# Reading a Minibinder Interface on a Snail C1q Domain

A valine sits on a loop of the C1q domain-containing protein from Pomacea canaliculata, and side chains from every helix of the starting minibinder gather around it.

Target sequence: MMEKEEEKKEKKRGGHEEIKRKASFLGQLPTTTDGRTNVPNQVPIHFSEVFDLGDGFNPVTGVYTAKYSGVYVINFQMYPDFTNEDFQVDLKMNGNLLVRSRTTEVTTYAASVSSGVSVRVRAGDQLWVETSREGIYWGSVHSFLSITLVTPEA

Starting binder: MSLSKAEIRKNAAERYVAYLERNKGKSVSEKMLEELIEVAKSQGEDYAEITERFKRVLEIKRAQ

Predicted complex (target, then binder):
């Protein structure tokens, strides 16, 4: 009786947690009428949800809060409408810089910045991206944030 | 020394609504503002002023 109960609890606990610990977010920069929008600098960028399995992204704050601990894969891209100026996009966790992508040369054509990283995240950790330059950026498929839990951990 | 997670989130929201006030809501649709209002309301008393600021941005945008 006791042996069966302990074995049942272990199987139930392991199986339920693995199946239910899913988190994946894709947000795209929202646009209005012409496919572009102005984005402030040094404010978490407010993406519009394409999907948010796990409800981690808060559109009021621009901050993703991890529901589960584990290894996440994070990708971002920002495509500016401006030229002849450099800029950078910072991925931050709990206010600390994790990854930076920047242009290092000024060209007559706009250039996007993008990066991807795998990072260990604890439940309750906060993730967001900021641009160094307020300006007009192209939305939809051109500018996005993707955050996906790949390996849940205890 | 460091800001709490709740303080970080609220500061982010305050910067965002200040930005939307400055640009008169041009960077977001009315539908998005309605959603922002709903979400801000759901976050309780700490966000009551932020909620009212979003409502004022929506009024300004509708008047355009």
């Amino acid at each position: 009786m006791m042996e069966k109960e302990e074995e049942k609890k272990e199987k139930k606990r392991g199986g339920h947690e693995e199946i239910k610990r899913k988190a994946s977010f894709l947000g795209q920069l929202p646009t209005t009428t012409d496919g572009r929008t102005n984005v402030p600098n040094q404010v978490p960028i407010h993406f519009s949800e394409v999907f948010d399995l796990g409800d981690g992204f808060n559109p009021v704050t621009g901050v993703y809060t991890a529901k589960y601990s584990g290894v996440y894969v994070i990708n971002f891209q920002m495509y500016p409408d401006f030229t002849n100026e450099d800029f950078q996009v910072d991925l931050k966790m709990n206010g600390n810089l994790l990854v930076r992508s920047r242009t290092t040369e000024v060209t007559t054509y706009a250039a996007s910045v993008s990066s991807g990283v795998s990072v260990r995240v604890r439940a309750g950790d906060q993730l967001w991206v900021e641009t160094s330059r307020e300006g007009i950026y192209w939305g939809s498929v051109h500018s996005f944030l993707s955050i996906t839990l790949v390996t849940p951990e205890a | 020394m460091s800001l709490s997670k709740a303080e970080i989130r609220k500061n982010a929201a305050e910067r965002y609504v200040a930005y939307l006030e400055r640009n008169k809501g041009k960077s977001v649709s009315e539908k998005m503002l309605e959603e922002l209002i709903e979400v801000a309301k759901s976050q309780g008393e700490d966000y009551a002023e932020i909620t009212e600021r979003f409502k004022r941005v929506l009024e300004i945008k509708r008047a355009q």

That valine is target V60. Binder helix 1 also runs along the target from Q126 to N38 and E134. All structures, and every gain or loss in binding, come from computation and have not been checked by experiment. Each variant is built from and compared with the current lead, initially the starting binder, and substitutions always refer to the binder.

## 1. R15Q, L36M and F54N

What follows when each helix receives a substitution?

Result: The variant scores far below the current lead. Binder R15 had hydrogen-bonded to the backbone of target Q42 and touched V43, while binder L36 and F54 lay against target V60. The variant cannot be placed reliably, so its contacts are unknown and no single substitution can be blamed.

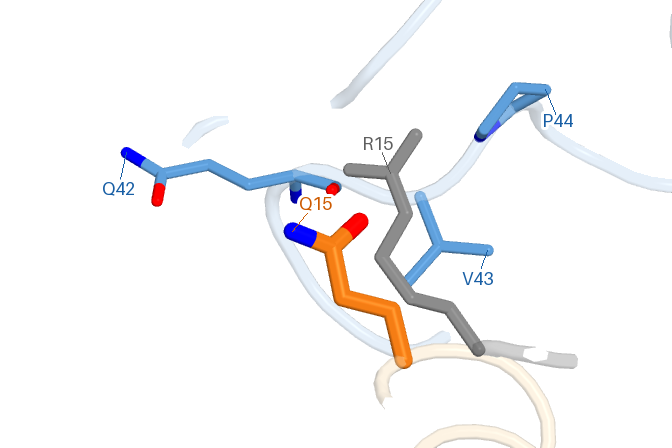
R15Q overlaid on the earlier pose near target Q42, V43 and P44, with the old side chain gray, the new one orange and target residues blue. Only one of the repeated predictions is pictured each time, with dashes for its possible hydrogen bonds; the description keeps to bonds found in a majority of the models.

## 2. K5P, Y19F and A40S

How does the binder fare when it trades a lysine for proline, loses one hydroxyl and gains another?

Result: It comes out ahead in the prediction and becomes the current lead. Binder F19 gives up tyrosine's hydrogen bonds to target N38 but rests against N38, V39 and P40, a surface that may suit a plain ring. K5P removes a salt bridge to target D125, binder S40 still meets target V60, and binder R9 gains a hydrogen bond to target Q126. The credit belongs to the set.

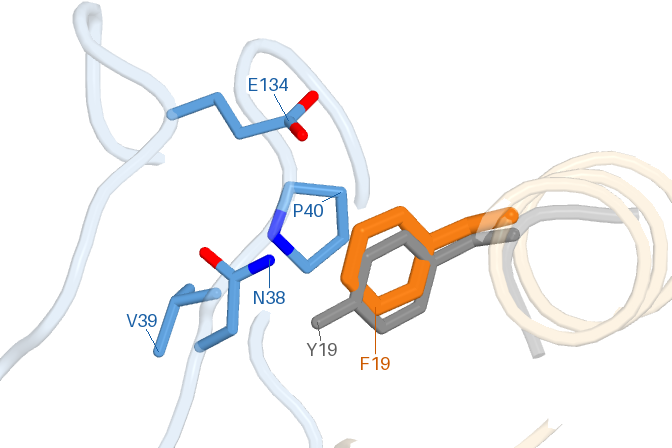
Y19F beside target N38, V39, P40 and E134.

## 3. R9E, A12G and F19S

What do a charge reversal and two smaller residues do to helix 1?

Result: This variant underperforms the current lead in silico. Binder E9 keeps the hydrogen bond to target Q126, but G12 only grazes target P44 and T61, where alanine had packed. Binder S19 retains just target P40 from the ring's contacts. Thinner packing is a plausible cause, as is glycine's tendency to loosen helices.

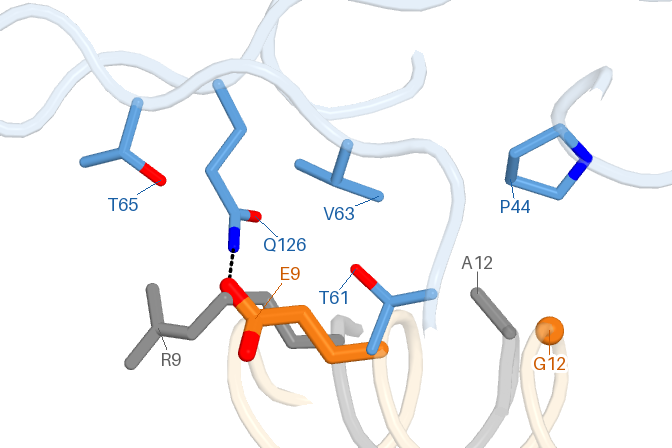
R9E and A12G with target P44, T61, V63 and Q126.

## 4. P5K, R9M and V39E

Suppose lysine returns at position 5, along with methionine at 9 and glutamate at 39?

Result: The design falls far behind in the prediction, with no dependable placement. Binder R9 had hydrogen-bonded to target Q126, which methionine's side chain is ill suited to do. Binder V39 had covered target P59 and V60, where burying a charge would probably be costly.

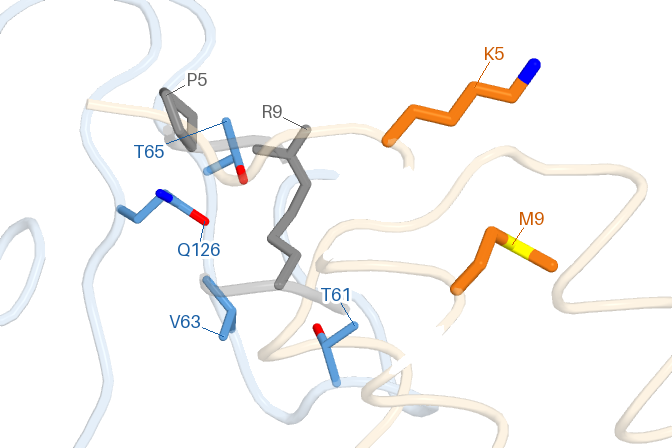
R9M and P5K overlaid on the earlier pose near target T61, V63, T65 and Q126.

## 5. F54K

What happens when lysine replaces the phenylalanine on helix 3?

Result: On its own, F54K scores far below the current lead. The ring had rested on target V60, and without it the model finds no convincing complex. This position probably needs a nonpolar group, perhaps to support the binder's fold as well, which also fits the variant containing F54N.

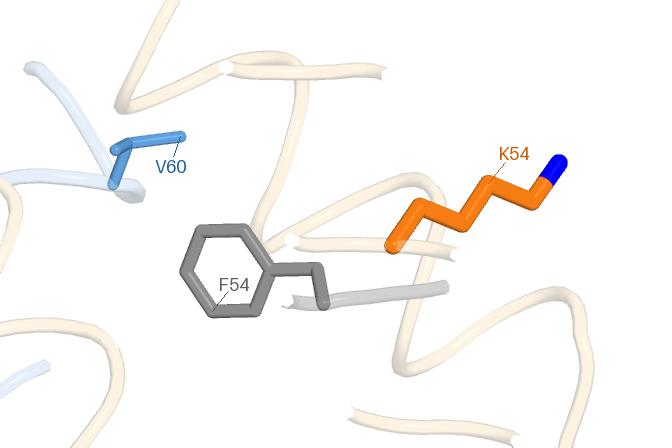
F54K overlaid on the earlier pose beside target V60.

## 6. S27N

How does an amide compare with a hydroxyl in the loop after helix 1?

Result: S27N comes out behind in the prediction. Binder N27 keeps the backbone hydrogen bond to target T37, and both it and binder N23 add bonds to target N38. Meanwhile binder R9 loses its bond to target Q126. That distant loss may offset the local gains, though the contacts leave the cause uncertain.

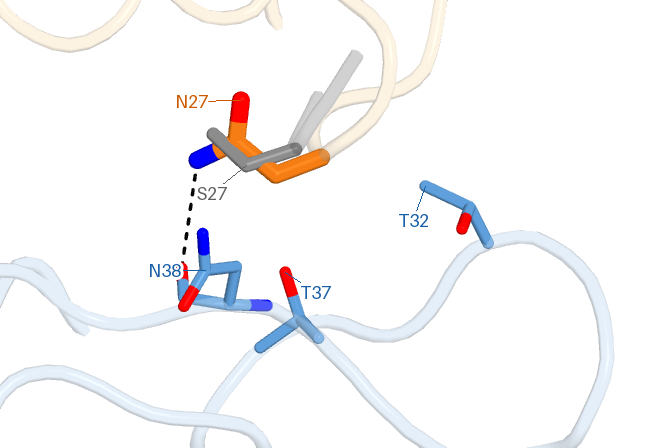
S27N near target T32, T37 and N38.

## 7. M32F

What does an aromatic ring do in place of a flexible methionine on helix 2?

Result: M32F outperforms the current lead in silico and is carried forward. Methionine had only brushed target S48, whereas phenylalanine lies against P30, F47, S48 and P59. Prolines and aromatic residues are good partners for a flat ring, so it probably fills an underused patch.

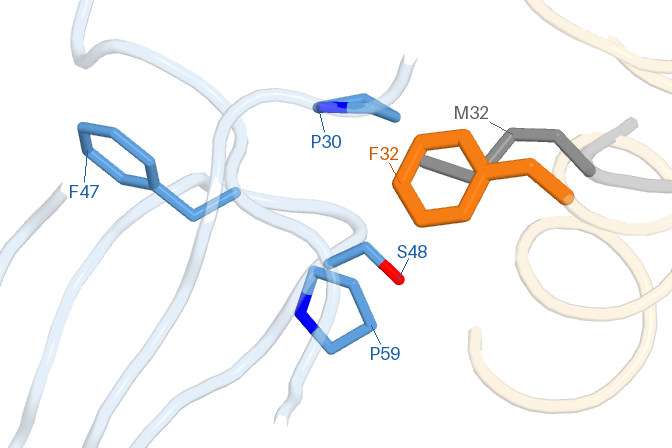
M32F among target P30, F47, S48 and P59.

## 8. V39D, S40G and Y47A

What if the residues around target V60 become smaller or charged?

Result: The variant scores far below the current lead. All the replaced residues had touched target V60, and no trustworthy arrangement emerges afterward. Aspartate brings charge to a nonpolar spot, while glycine and alanine offer less cover, so any of these could contribute.

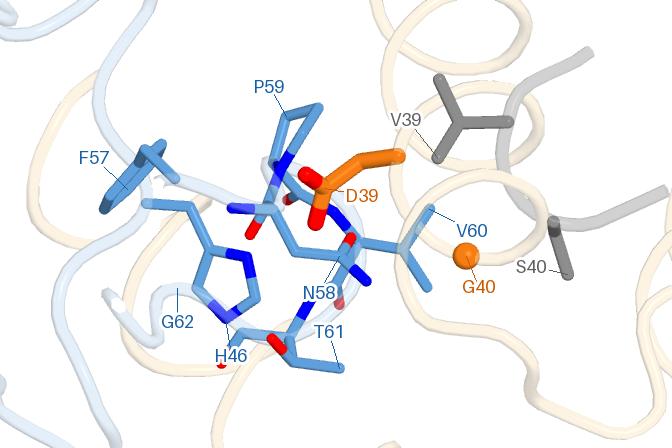
V39D and S40G overlaid on the earlier pose near target N58, P59, V60 and T61.

## 9. A13L, F19V and V39Q

How do more bulk at 13, less at 19 and an amide at 39 add up?

Result: Together they underperform by a wide margin in silico, leaving the binder's position unresolved. Binder A13 had fitted against target V60 and T61, where leucine may be crowded. The variant also removes the ring over target N38 through P40 and puts a polar group by target P59, and these effects cannot be separated.

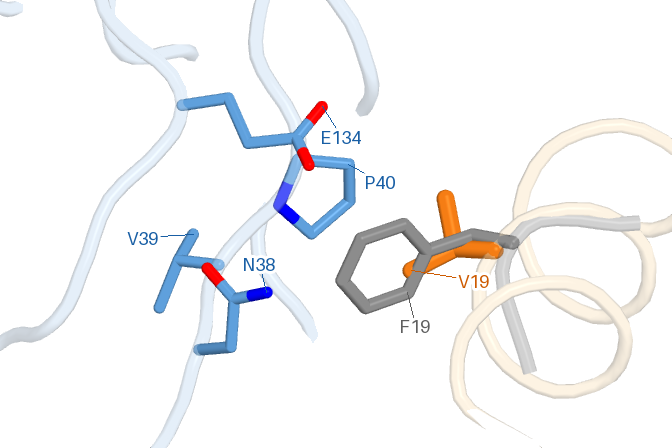
F19V overlaid on the earlier pose near target N38, V39, P40 and E134.

## 10. V39L

Does it matter which aliphatic residue occupies binder position 39?

Result: Leucine comes out far behind valine in the prediction. It touches the same target residues, P59 and V60, while binder R9 stops packing against target Q126. So small a change in contacts hardly explains the drop, although the longer side chain might shift the whole binder.

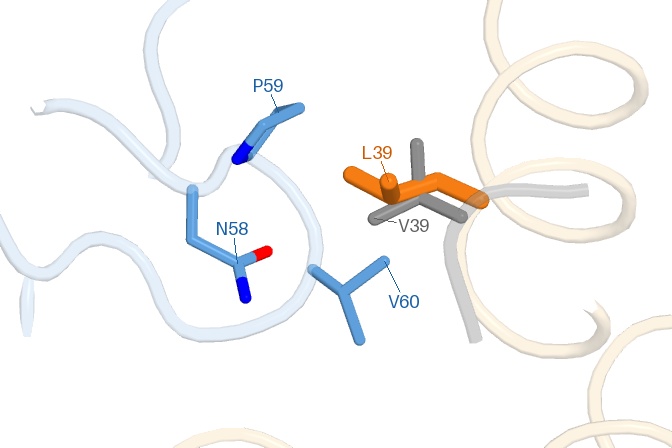
V39L beside target N58, P59 and V60.

## 11. S40M

What about a longer, nonpolar side chain at position 40?

Result: S40M scores far below the current lead. Methionine meets target V60 as serine did, but binder R9 loses packing with target V63 and Q126, and binder A13 loses target T61. The added bulk seems to wedge helix 1 away from the surface.

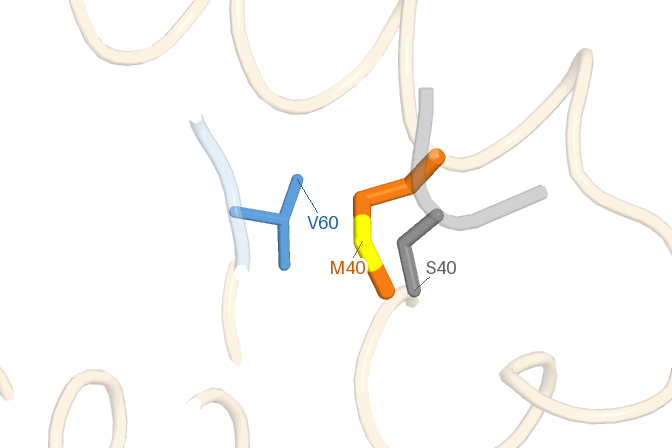
S40M beside target V60.

## 12. S27T

What difference does an extra methyl group make in the loop?

Result: The prediction puts S27T about level with the current lead, which stays. Threonine repeats serine's backbone hydrogen bond to target T37 and its contact with N38, so the methyl appears to add little.

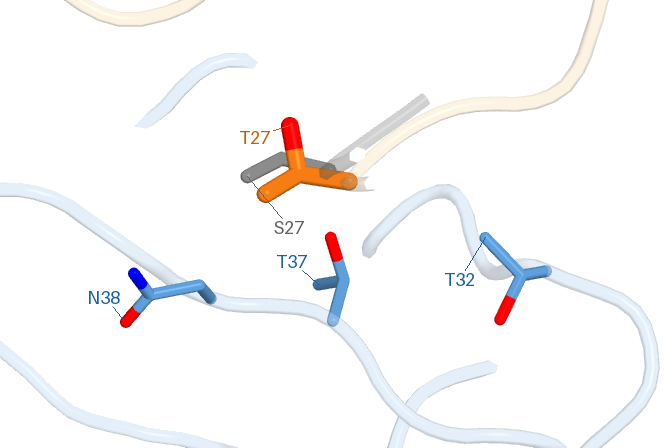
S27T near target T32, T37 and N38.

## 13. N23K

How does a positive charge fare near the end of helix 1?

Result: N23K scores above the current lead and takes its place. Asparagine had made only glancing contact with target N38. Lysine reaches target E134 and forms a salt bridge, the likely source of the predicted gain.

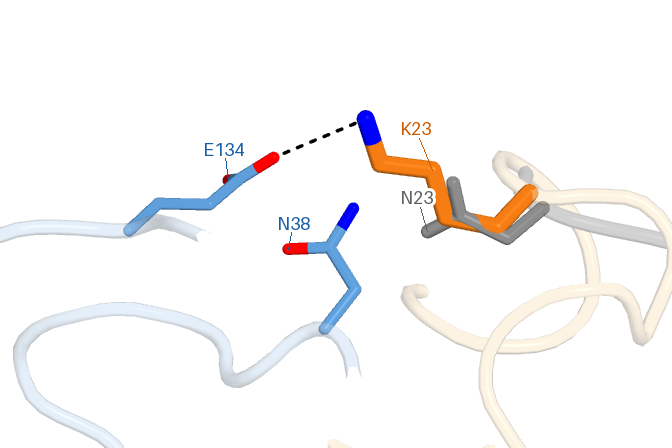
N23K with target N38 and E134.

## 14. K23A

And if alanine, a good helix former, takes that same position?

Result: K23A underperforms in silico, so lysine remains. The salt bridge to target E134 disappears, and alanine makes no lasting contact with the target. This supports the inference that charge and reach are what count here.

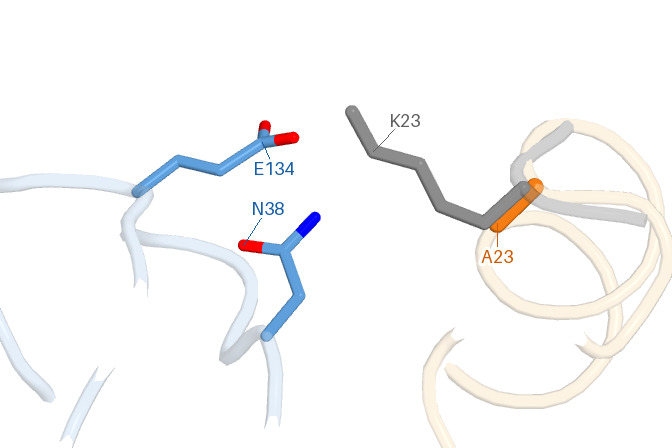
K23A with target N38 and E134.

## 15. P5R, R9M and F32D

What comes of arginine at 5, methionine at 9 and aspartate at 32?

Result: The combination lands far behind in the prediction and yields no reliable complex. Binder P5 had scarcely met the target, but R9 had bonded to target Q126, and F32 had covered target P30, F47, S48 and P59. Aspartate seems a poor match for that largely nonpolar patch, although its effect is not isolated.

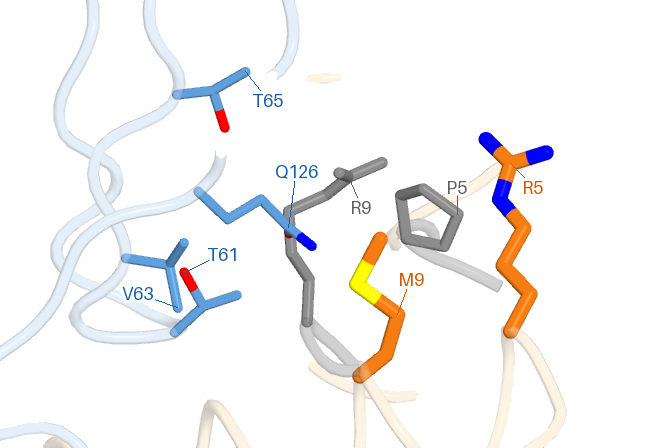
R9M and P5R overlaid on the earlier pose near target T61, V63, T65 and Q126.

## 16. S27D

How does the loop respond to an acidic residue?

Result: S27D scores about the same as the current lead, which is retained. In that lead, serine simply rests against target N38. Aspartate makes backbone hydrogen bonds to target T37 and N38 and touches I136. Binder Y16 also reaches target P40, and binder E35 bonds to target S48. Added contacts evidently need not improve predicted binding.

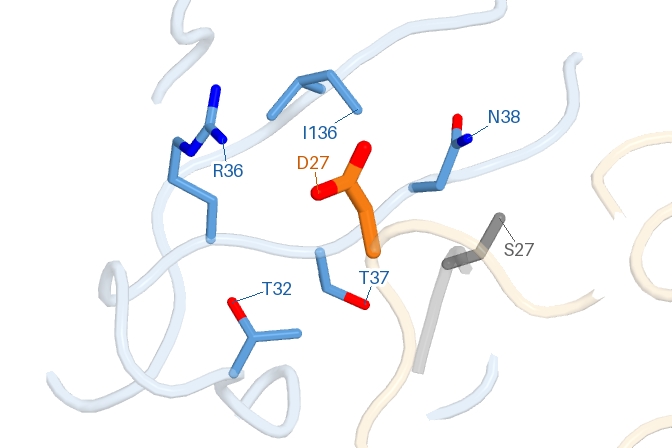
S27D near target T32, R36, T37, N38 and I136.

## 17. Q43H

What changes when one hydrogen-bonding side chain replaces another on helix 2?

Result: Q43H greatly underperforms the current lead in silico. Glutamine had hydrogen-bonded to target N58, and the histidine variant cannot be positioned with confidence. A rigid ring may be unable to reproduce the amide's reach and geometry.

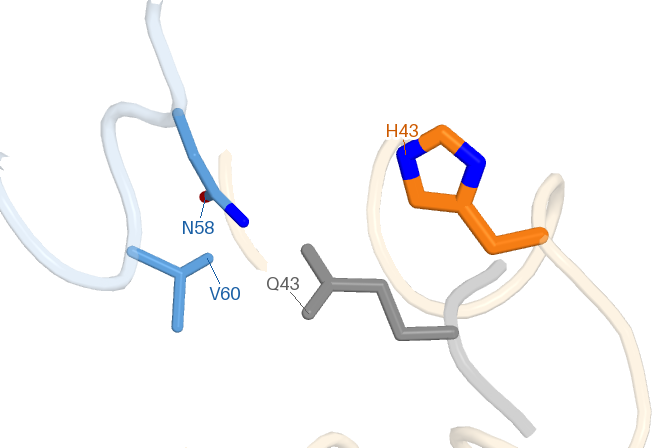
Q43H overlaid on the earlier pose near target N58 and V60.

## 18. R9Q, S27D and E35M

What happens when the loop aspartate is joined by glutamine at 9 and methionine at 35?

Result: The variant comes out ahead in the prediction and becomes the current lead. Binder Q9 exchanges arginine's bond to target Q126 for hydrogen bonds to N58, T61 and T65. Binder M35 settles against target P59, which glutamate had only skimmed, as binder F32 loses that contact. Binder D27 repeats its earlier contacts, and the backbones of binder P5 and K26 bond to target Q126 and N38, respectively. Since S27D alone changes little, the gain probably involves R9Q, E35M or an interplay among the substitutions.

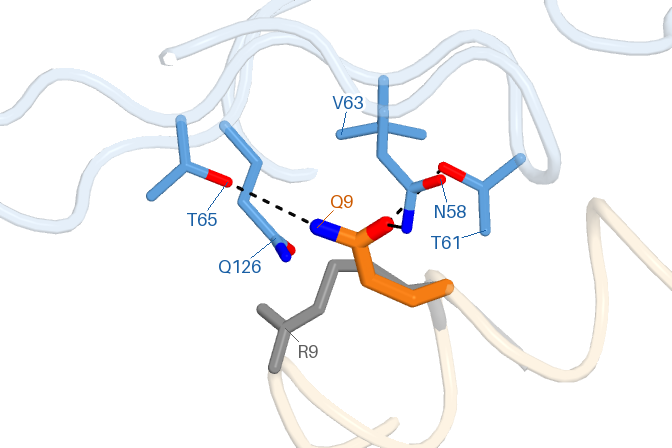
R9Q among target N58, T61, V63, T65 and Q126.

## The resulting design

Variant 18 is the best overall and scores far above the starting binder. It carries K5P, R9Q, Y19F, N23K, S27D, M32F, E35M and A40S.

Final binder: MSLSPAEIQKNAAERYVAFLERKKGKDVSEKFLEMLIEVSKSQGEDYAEITERFKRVLEIKRAQ

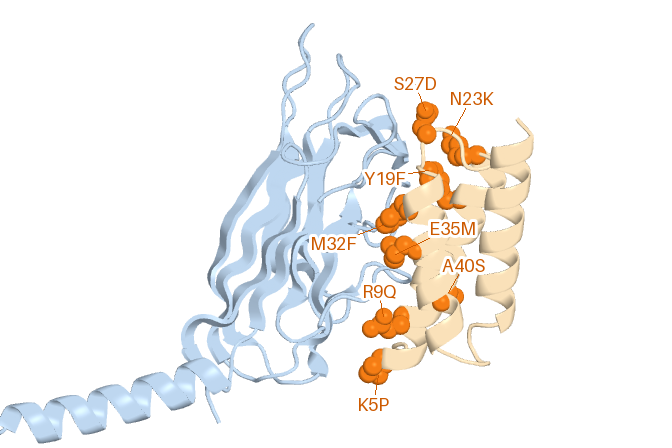
The final complex, with the target pale blue, the binder pale orange and side chains that differ from the start as orange spheres.

## What does this target want from a binder?

The predictions favor a close-fitting, mostly nonpolar collar around target P59 and V60, made of binder A13, M35, L36, V39, S40, Y47 and F54. Single substitutions argue for valine at 39, a small residue at 40 and phenylalanine at 54, with glutamine at 43 bonding to target N58.

Beyond that collar, they favor an aromatic ring at binder 32 against target P30 and F47, and a long positive side chain at binder 23, joining binder R22 at target E134. Binder F19 over target P40 and binder Q9 bonding around target T61 also belong to the preferred design, though neither is tested alone. Binder position 27 accepts serine, threonine or aspartate more readily than asparagine.

The models disfavor extra length at binder 39 or 40, lysine at 54, histidine at 43 and loss of the salt bridge at 23. With less certainty, because other substitutions came with them, they also discourage polar residues at 39 and removal of the rings at 19, 32 and 47.